# A nanobody against DNA polymerase III subunit chi

The target is DNA polymerase III subunit chi from Rhodocyclales.

Target sequence: MTEVNCYHDQPDRLTQAVRLAALAWERRKPITFFIPDPARAEAFDKALWANDPLSFIPHCHSNSAEADRTLIIITDNLDVVQQDELLVNLADEVPAGFARYQRLFEIVTRHDDDKATARERMAFYKDRGYPITYRKSN

Starting nanobody, numbered sequentially along the chain: QVQLQESGGGLVQPGGSLRLSCAASGSLSGILFVGWYRQAPGKQREPVAISASDGSTFYAEPVKGRFTISRDNAQNKVYLQMNSLKPEDTAVYYCWLIDRRTGRLSWGQGTQVTVSS

The two are predicted to dock like this:
Amino acid sequence: MTEVNCYHDQPDRLTQAVRLAALAWERRKPITFFIPDPARAEAFDKALWANDPLSFIPHCHSNSAEADRTLIIITDNLDVVQQDELLVNLADEVPAGFARYQRLFEIVTRHDDDKATARERMAFYKDRGYPITYRKSN
Amino acid sequence: QVQLQESGGGLVQPGGSLRLSCAASGSLSGILFVGWYRQAPGKQREPVAISASDGSTFYAEPVKGRFTISRDNAQNKVYLQMNSLKPEDTAVYYCWLIDRRTGRLSWGQGTQVTVSS
Repeated sequence: MTEVNCYHDQPDRLTQAVRLAALAWERRKPITFFIPDPARAEAFDKALWANDPLSFIPHCHSNSAEADRTLIIITDNLDVVQQDELLVNLADEVPAGFARYQRLFEIVTRHDDDKATARERMAFYKDRGYPITYRKSN
Repeated sequence: QVQLQESGGGLVQPGGSLRLSCAASGSLSGILFVGWYRQAPGKQREPVAISASDGSTFYAEPVKGRFTISRDNAQNKVYLQMNSLKPEDTAVYYCWLIDRRTGRLSWGQGTQVTVSS
């Protein structure tokens, strides 16, 4: 059953998402980022470039020819992704297809509108009996 | 959504200097990253410079040592100081930012820089 890890009280979602990508790359772990909003996907791509100017973190979109050879995948559709280990949600909804993943990371900021949509997602996981671990920061 | 407007482009001789300005409609204090991209005719956009909220900066290799990104939080402006300009720097330069709250990218309309002998 998918383990839900919730990073709460964050100043923003993107910084924690980039940290998760950097950790996964360091450990050579496959990780999927669910980002259906194109403006958020572009921001994540640029933030990965800024993370370490001496070391590029390889990543691609799930529609790329290199997707099956790339550890860090950005997608708007989990059904076309082969990975099943680590999932990061950067959408405002529950990712359709999340349950095949071993672990799902949710990131919740201190902003009221983000907390409102996150509350609905966390209630969804809780009501269905998914194990939830809350983390304030890593 | 924050609106962005670039200015300060123009025609300059090789070896010359320009200072680009990017005016933001909102406070830069709520911004994770600001930066510049450029696009030459017939080419894809390429990164130029990034300024993070913690004051750190990053530069693409072709411009390192020649270009400097800076902020003026009081005026909600971002600058790109371009020195030792080369014909290869000819492009439309776009300012962009990432809103910390929404995690979304916004682009400006661009300003033309032409370096010609």

All structures here are computed, so every effect on binding is a prediction and not a measurement.

## CDR3 and CDR1 at the target's Asp113 and Leu14

The first variant makes the edit R101E in the starting nanobody, which serves as the template. Arg101, in CDR3, lies against the target's His111 and forms a salt bridge with its Asp113. Predicted affinity decreases sharply, and the template stays. The variant has no reliable modeled placement, so its contacts cannot be read, but a glutamate here would plausibly be repelled by Asp113.

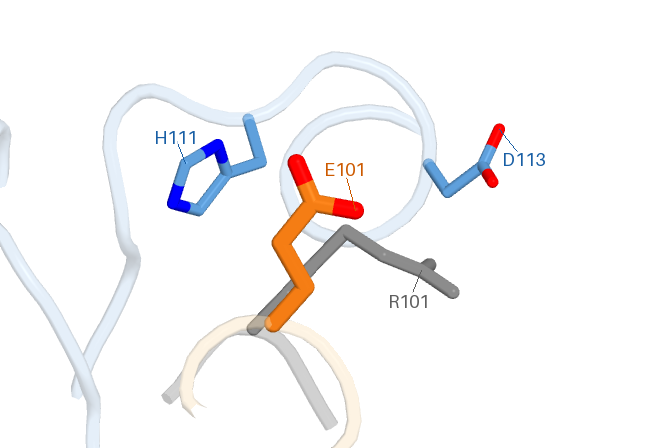
R101E near the target's His111 and Asp113, with the old side chain in gray, the new one in orange and target residues in blue. These views use one predicted model apiece and draw its polar contacts as dashes; a bond that most other predictions lack is treated as absent in the text.

Next is L32P in CDR1, where the leucine rests against the target's Asp12 and Leu14. This variant is a far poorer predicted binder, again without a trustworthy docked structure. Proline has less reach than leucine and restricts the backbone, either of which could disturb this hydrophobic contact.

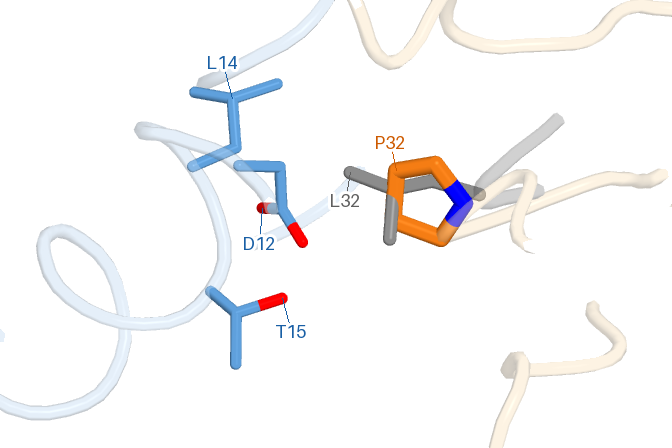
L32P with the target's Asp12, Leu14 and Thr15.

L32F replaces the same leucine, still touching Asp12 and Leu14, with an aromatic ring. It underperforms in silico, so leucine stays. Phe32 keeps the target's Leu14 but trades Asp12 for Thr15. Hydrophobicity alone seems insufficient, and the branched leucine probably fits this spot better than a flat ring.

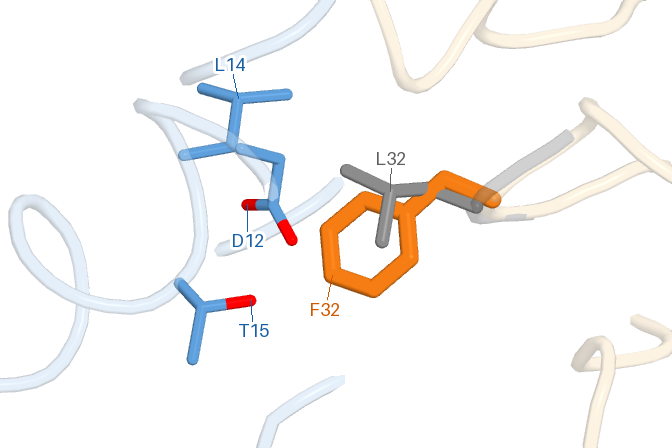
L32F alongside the target's Asp12, Leu14 and Thr15.

## CDR2 at Trp49 and CDR3 at Asp12

F58K edits a CDR2 phenylalanine that sits against the target's Ala50 and Pro53. The result is a large predicted gain, and this variant becomes the template. Lys58 lies along the target's Trp49 and hydrogen-bonds to its backbone. Lysine likely suits this end of the helix because its carbon chain can cover nonpolar surface while its amine reaches a backbone oxygen, which phenylalanine cannot do. Elsewhere, the binder's Trp107 gains a hydrogen bond to Glu42, and its Arg104 loses contact with Arg40.

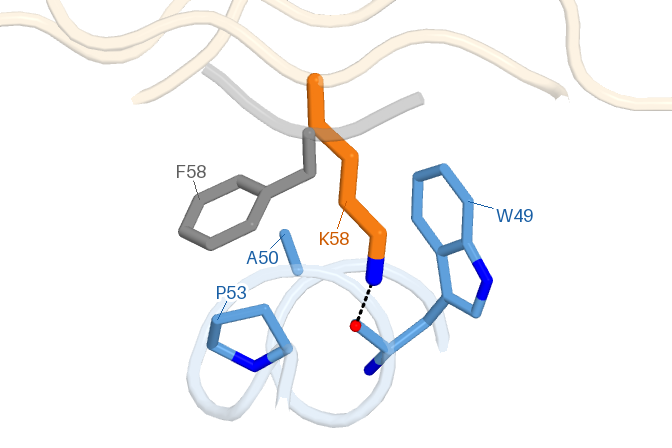
F58K with the target's Trp49, Ala50 and Pro53.

R100N changes a CDR3 arginine that leans on Asp12, in a target loop, and forms a salt bridge with it. This edit is predicted to weaken binding greatly and is dropped. Asn100 only grazes Asp12. Being shorter and neutral, it presumably lacks both the reach and the charge that this aspartate favors.

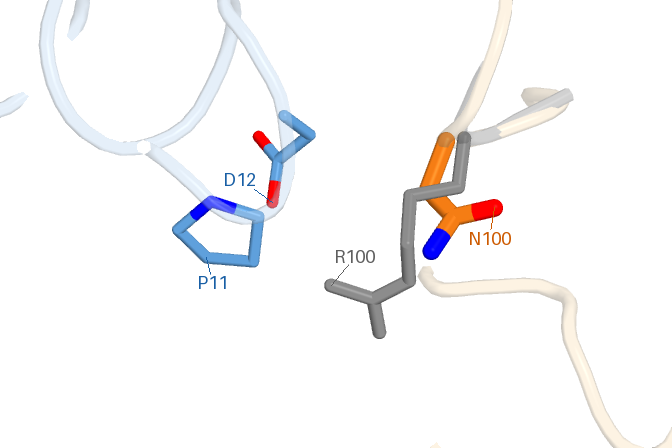
R100N near the target's Pro11 and Asp12.

The next variant combines I50R and T102S. Ile50, in CDR2, covers the target's Trp49 and Ala50, while Thr102, in CDR3, makes a backbone hydrogen bond to its Arg40. The pair underperforms badly in silico, and the model cannot place it with confidence. A charged arginine on a nonpolar patch looks more disruptive than the loss of threonine's methyl group, but neither edit is tested alone.

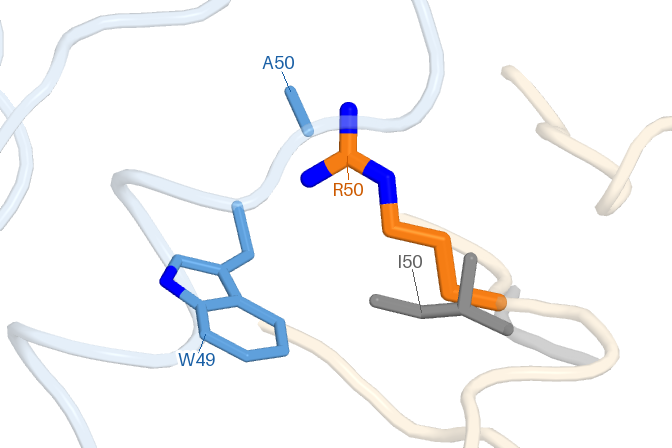
I50R facing the target's Trp49 and Ala50.

## CDR3 along the helix from Ala39 to Lys46

R104A shortens a CDR3 arginine that contacts the target's Asp37 and Ala39 and pairs its charge with Asp37. Predicted affinity falls steeply, and no dependable binding position emerges. Alanine can supply neither the salt bridge nor the long contact surface, which suggests that Arg104 anchors CDR3 near the start of this helix.

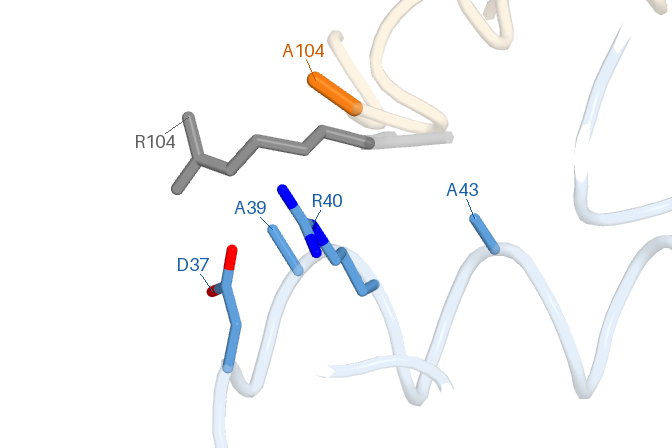
R104A with the target's Asp37, Ala39, Arg40 and Ala43.

G103M and L105N come together in CDR3. Gly103 only brushes the target's Ala39, Arg40 and Ala43. Leu105 makes a backbone-to-backbone hydrogen bond with Ala39 and lies across Glu42, Ala43 and Lys46. The outcome is a large predicted loss, so neither edit is kept.

Met103 reaches the target's Arg13, Leu14 and Arg40. Asn105 hydrogen-bonds to Glu42 and still touches Ala43, but gives up Lys46 and the backbone bond. The binder's Ile98 also leaves Leu14, and its Thr102 and Trp107 lose their hydrogen bonds, while Lys58 picks up Ala50 and Asp52. The loop seems to sit differently, with new contacts failing to make up for the old, though either edit could be responsible.

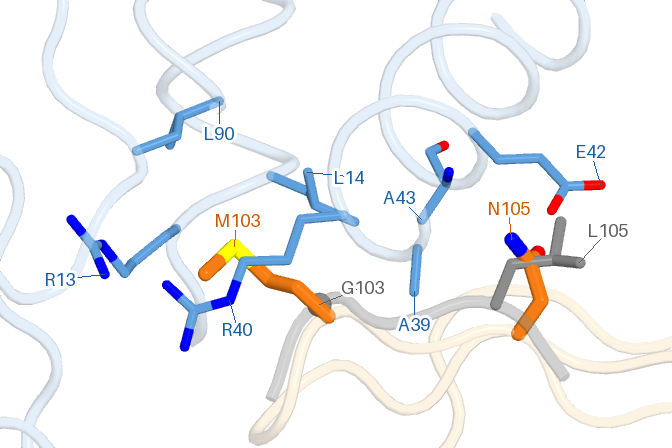
G103M and L105N among target residues including Arg13, Leu14, Ala39, Arg40, Glu42 and Ala43.

L105A changes only that leucine, with its backbone bond to Ala39 and its contacts on Glu42, Ala43 and Lys46. This variant is a much poorer predicted binder than the template. Ala105 retains everything except the contact with Lys46, so the backbone bond is apparently not enough. Both replacements at 105 lose Lys46, suggesting that leucine's nonpolar bulk is needed to reach the lysine's carbon chain.

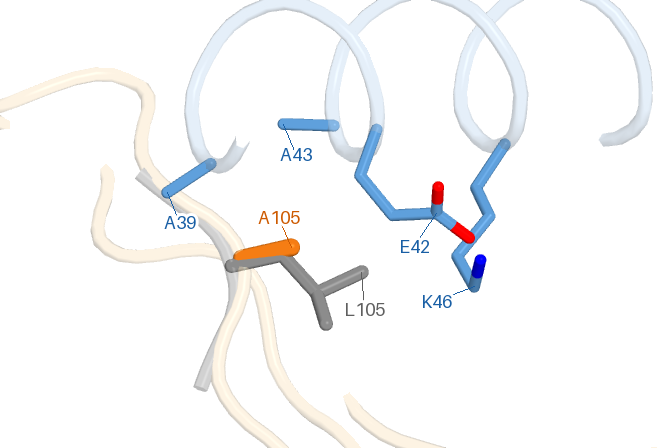
L105A beside the target's Ala39, Glu42, Ala43 and Lys46.

## The CDRs around Ala47, Ala50 and His111

F33Y adds a hydroxyl to a CDR1 ring that rests on the target's Ala47 and Ala50. It outperforms the template in silico and takes its place, so the design now carries Tyr33 and Lys58. Tyrosine touches the same alanines, whose small side chains leave room for a ring to lie against the helix. The contacts do not explain the predicted gain.

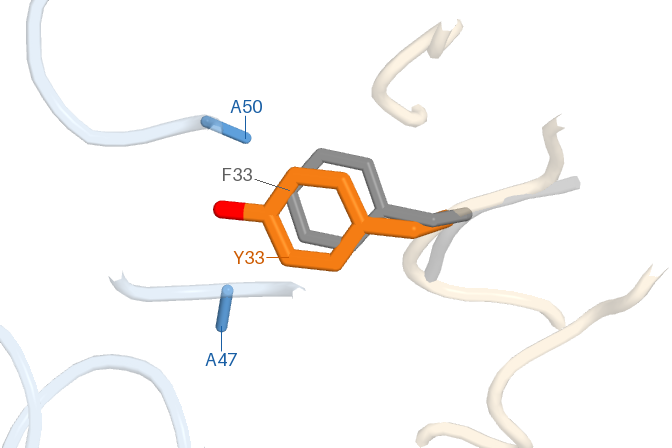
F33Y over the target's Ala47 and Ala50.

R101S returns to the CDR3 arginine that meets His111 and forms a salt bridge with Asp113. Predicted affinity is essentially unchanged, and the template keeps arginine. Ser101 still touches His111 but has no salt bridge. That bridge therefore seems dispensable, and the large predicted loss with R101E more likely comes from adding a negative charge than from removing a positive one.

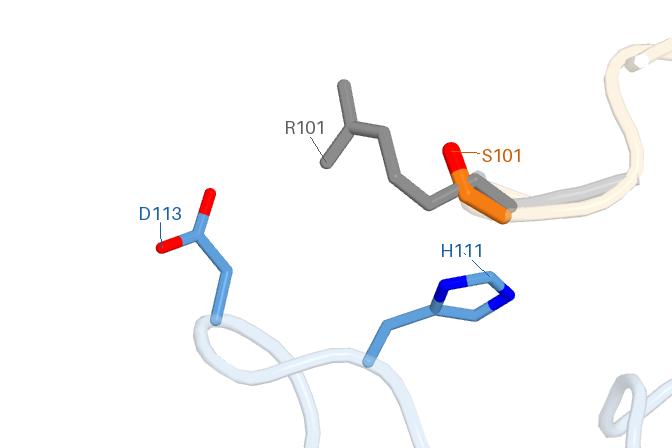
R101S near the target's His111 and Asp113.

Another variant pairs L32P with I50L. In this template, Leu32 contacts the target's Leu14, and Ile50 covers Trp49 and Ala50. Together the edits are predicted to weaken binding, and both are discarded. Pro32 has no lasting contact with the target, whereas Leu50 keeps the same partners and the framework's Tyr37 gains a hydrogen bond to Lys46. Given its earlier result alone, proline is the likelier cause, but the effect of I50L is not isolated.

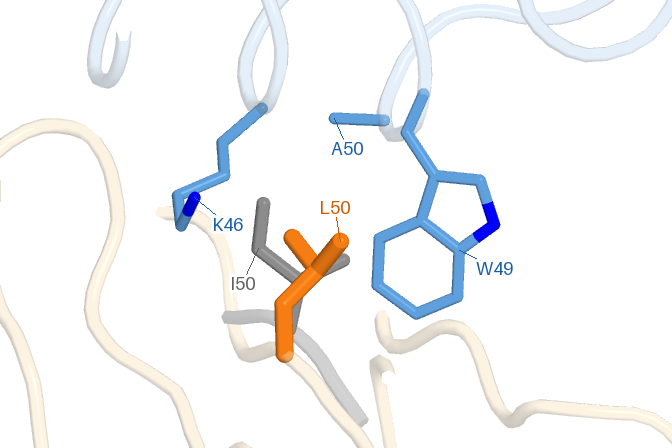
I50L with the target's Lys46, Trp49 and Ala50.

Y33E puts an acidic side chain where the tyrosine ring covers Ala47 and Ala50. Predicted affinity decreases, and tyrosine stays. Glu33 touches only Ala47, and a carboxylate is probably a poor match for these methyl groups. Elsewhere, the binder's Leu32 regains Asp12 and Trp107 settles against Glu42, while Lys58 loses a contact it has in this template with Pro53 and Arg101 loses its salt bridge.

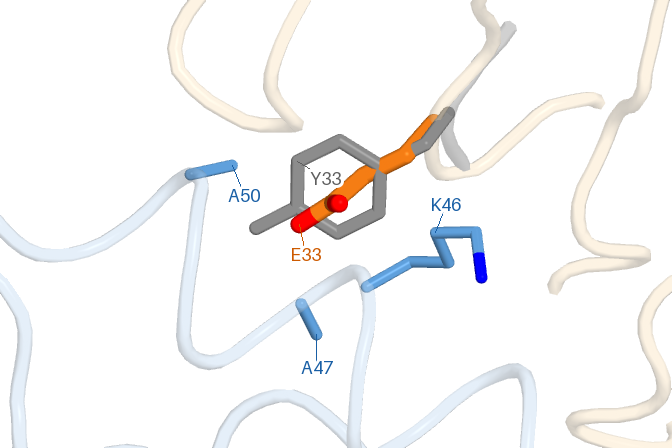
Y33E by the target's Lys46, Ala47 and Ala50.

## The surface between Asp12 and Ser55

I98F and R100Y bring aromatic rings into CDR3. Ile98 touches the target's Leu14 and Ala43, and Arg100 forms the salt bridge with Asp12. The variant falls far behind the template in silico and has no convincing modeled placement. Phenylalanine may crowd the space isoleucine fills, and tyrosine lacks the charge to pair with Asp12. The latter fits the R100N result, so this variant cannot show whether Phe98 alone is tolerated.

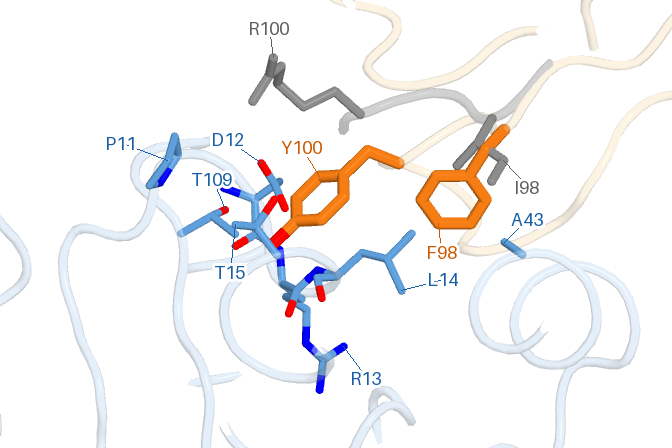
I98F and R100Y laid onto the earlier design's pose, near target residues including Asp12, Leu14 and Ala43.

G30S and V34A alter CDR1 residues that make no consistent contact with the target. This variant is a better predicted binder and becomes the template, adding Ser30 and Ala34 to Tyr33 and Lys58.

Neither new residue makes a consistent contact either, but their neighbors shift. The binder's Leu32 touches Asp12 again, and Tyr33 adds a contact with Leu14 and a hydrogen bond to Asn51. Meanwhile, Lys58 gives up Pro53 and a hydrogen bond to the Asp52 backbone that it has in the previous template. The edits probably act indirectly by adjusting how CDR1 sits, and their shares cannot be separated.

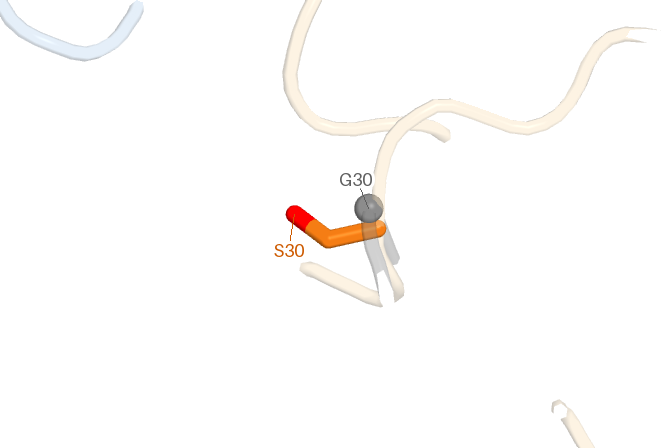
G30S, with no target residue close enough to be drawn.

The next variant carries Y33G and R100T. Tyr33 now contacts the target's Leu14, Ala47 and Ala50 and hydrogen-bonds to Asn51, while Arg100 still pairs with Asp12. Predicted affinity decreases dramatically, and the template stands. Gly33 has no persistent target contact, and Thr100 merely skims Pro11, Asp12 and His111. The binder's Lys58 regains Pro53 but loses the salt bridge to Asp52 and the hydrogen bond to Ser55 that it makes in the template. Losing the ring and losing the charge could both contribute, in line with earlier variants at these positions.

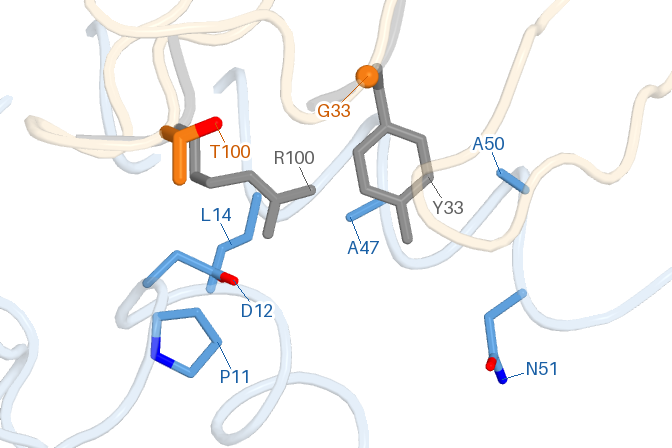
Y33G and R100T with the target's Pro11, Asp12, Leu14, Ala47, Ala50 and Asn51.

A34V and K58F restore starting residues. Ala34 stays clear of the target, whereas Lys58 lies along Trp49, hydrogen-bonds to its backbone and to Ser55, and forms a salt bridge with Asp52. The combination is a predicted loss and is not kept. Phe58 returns to Ala50 and Pro53 without those polar bonds, consistent with the earlier advantage of lysine. Val34 remains out of contact, yet Tyr33 loses Leu14 and Asn51. This hints that position 34 helps set the ring's position, though the paired edit leaves that uncertain.

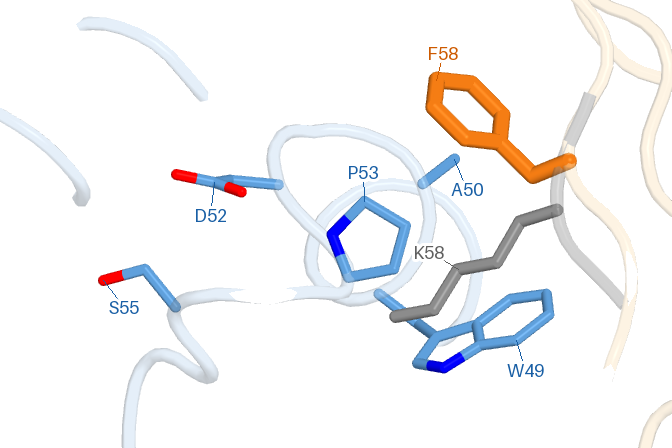
K58F with the target's Trp49, Ala50, Asp52, Pro53 and Ser55.

## What the target wants from a binder

The best design carries G30S, F33Y, V34A and F58K. It is a far better predicted binder than the starting nanobody, and its interface is modeled with confidence.

Its sequence: QVQLQESGGGLVQPGGSLRLSCAASGSLSSILYAGWYRQAPGKQREPVAISASDGSTKYAEPVKGRFTISRDNAQNKVYLQMNSLKPEDTAVYYCWLIDRRTGRLSWGQGTQVTVSS

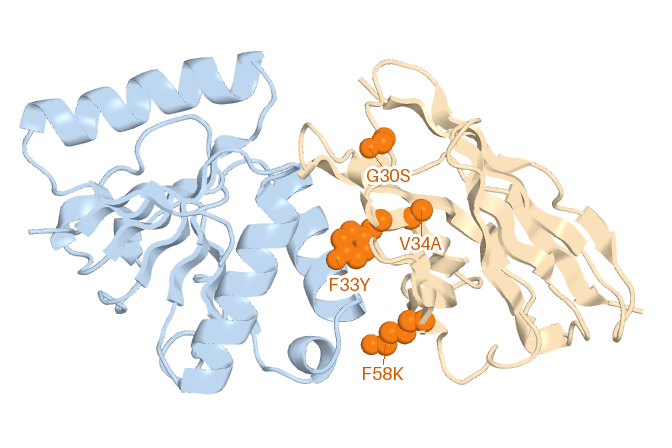
The final complex, with the target in pale blue, the binder in pale orange and side chains that differ from the start as orange spheres.

The predictions favor nonpolar side chains over the target's helical surface. On the binder, that means Leu32 against Leu14, an aromatic ring at 33 over Ala47 and Ala50, and Leu105 reaching Lys46. Tyrosine is preferred at 33, where it can also hydrogen-bond to Asn51. Ile50 and Ile98 make similar nonpolar contacts but are only edited in pairs. The framework's Tyr37, Trp96 and Trp107 surround Lys46, and its Pro47 meets Trp49, though none of these is tested.

At the acidic loops, the predictions favor long, positive side chains: Arg100 for Asp12, Arg104 for Asp37, and Lys58 for Asp52 and the nearby Trp49 backbone. Position 101 is more forgiving, with serine doing about as well as arginine. Ser30 and Ala34 are favored together, probably for their effect on the shape of CDR1.

The predictions argue against glutamate at 33 or 101, proline or phenylalanine at 32, a return to phenylalanine at 58, and short, neutral replacements for Arg100, Arg104 or Leu105.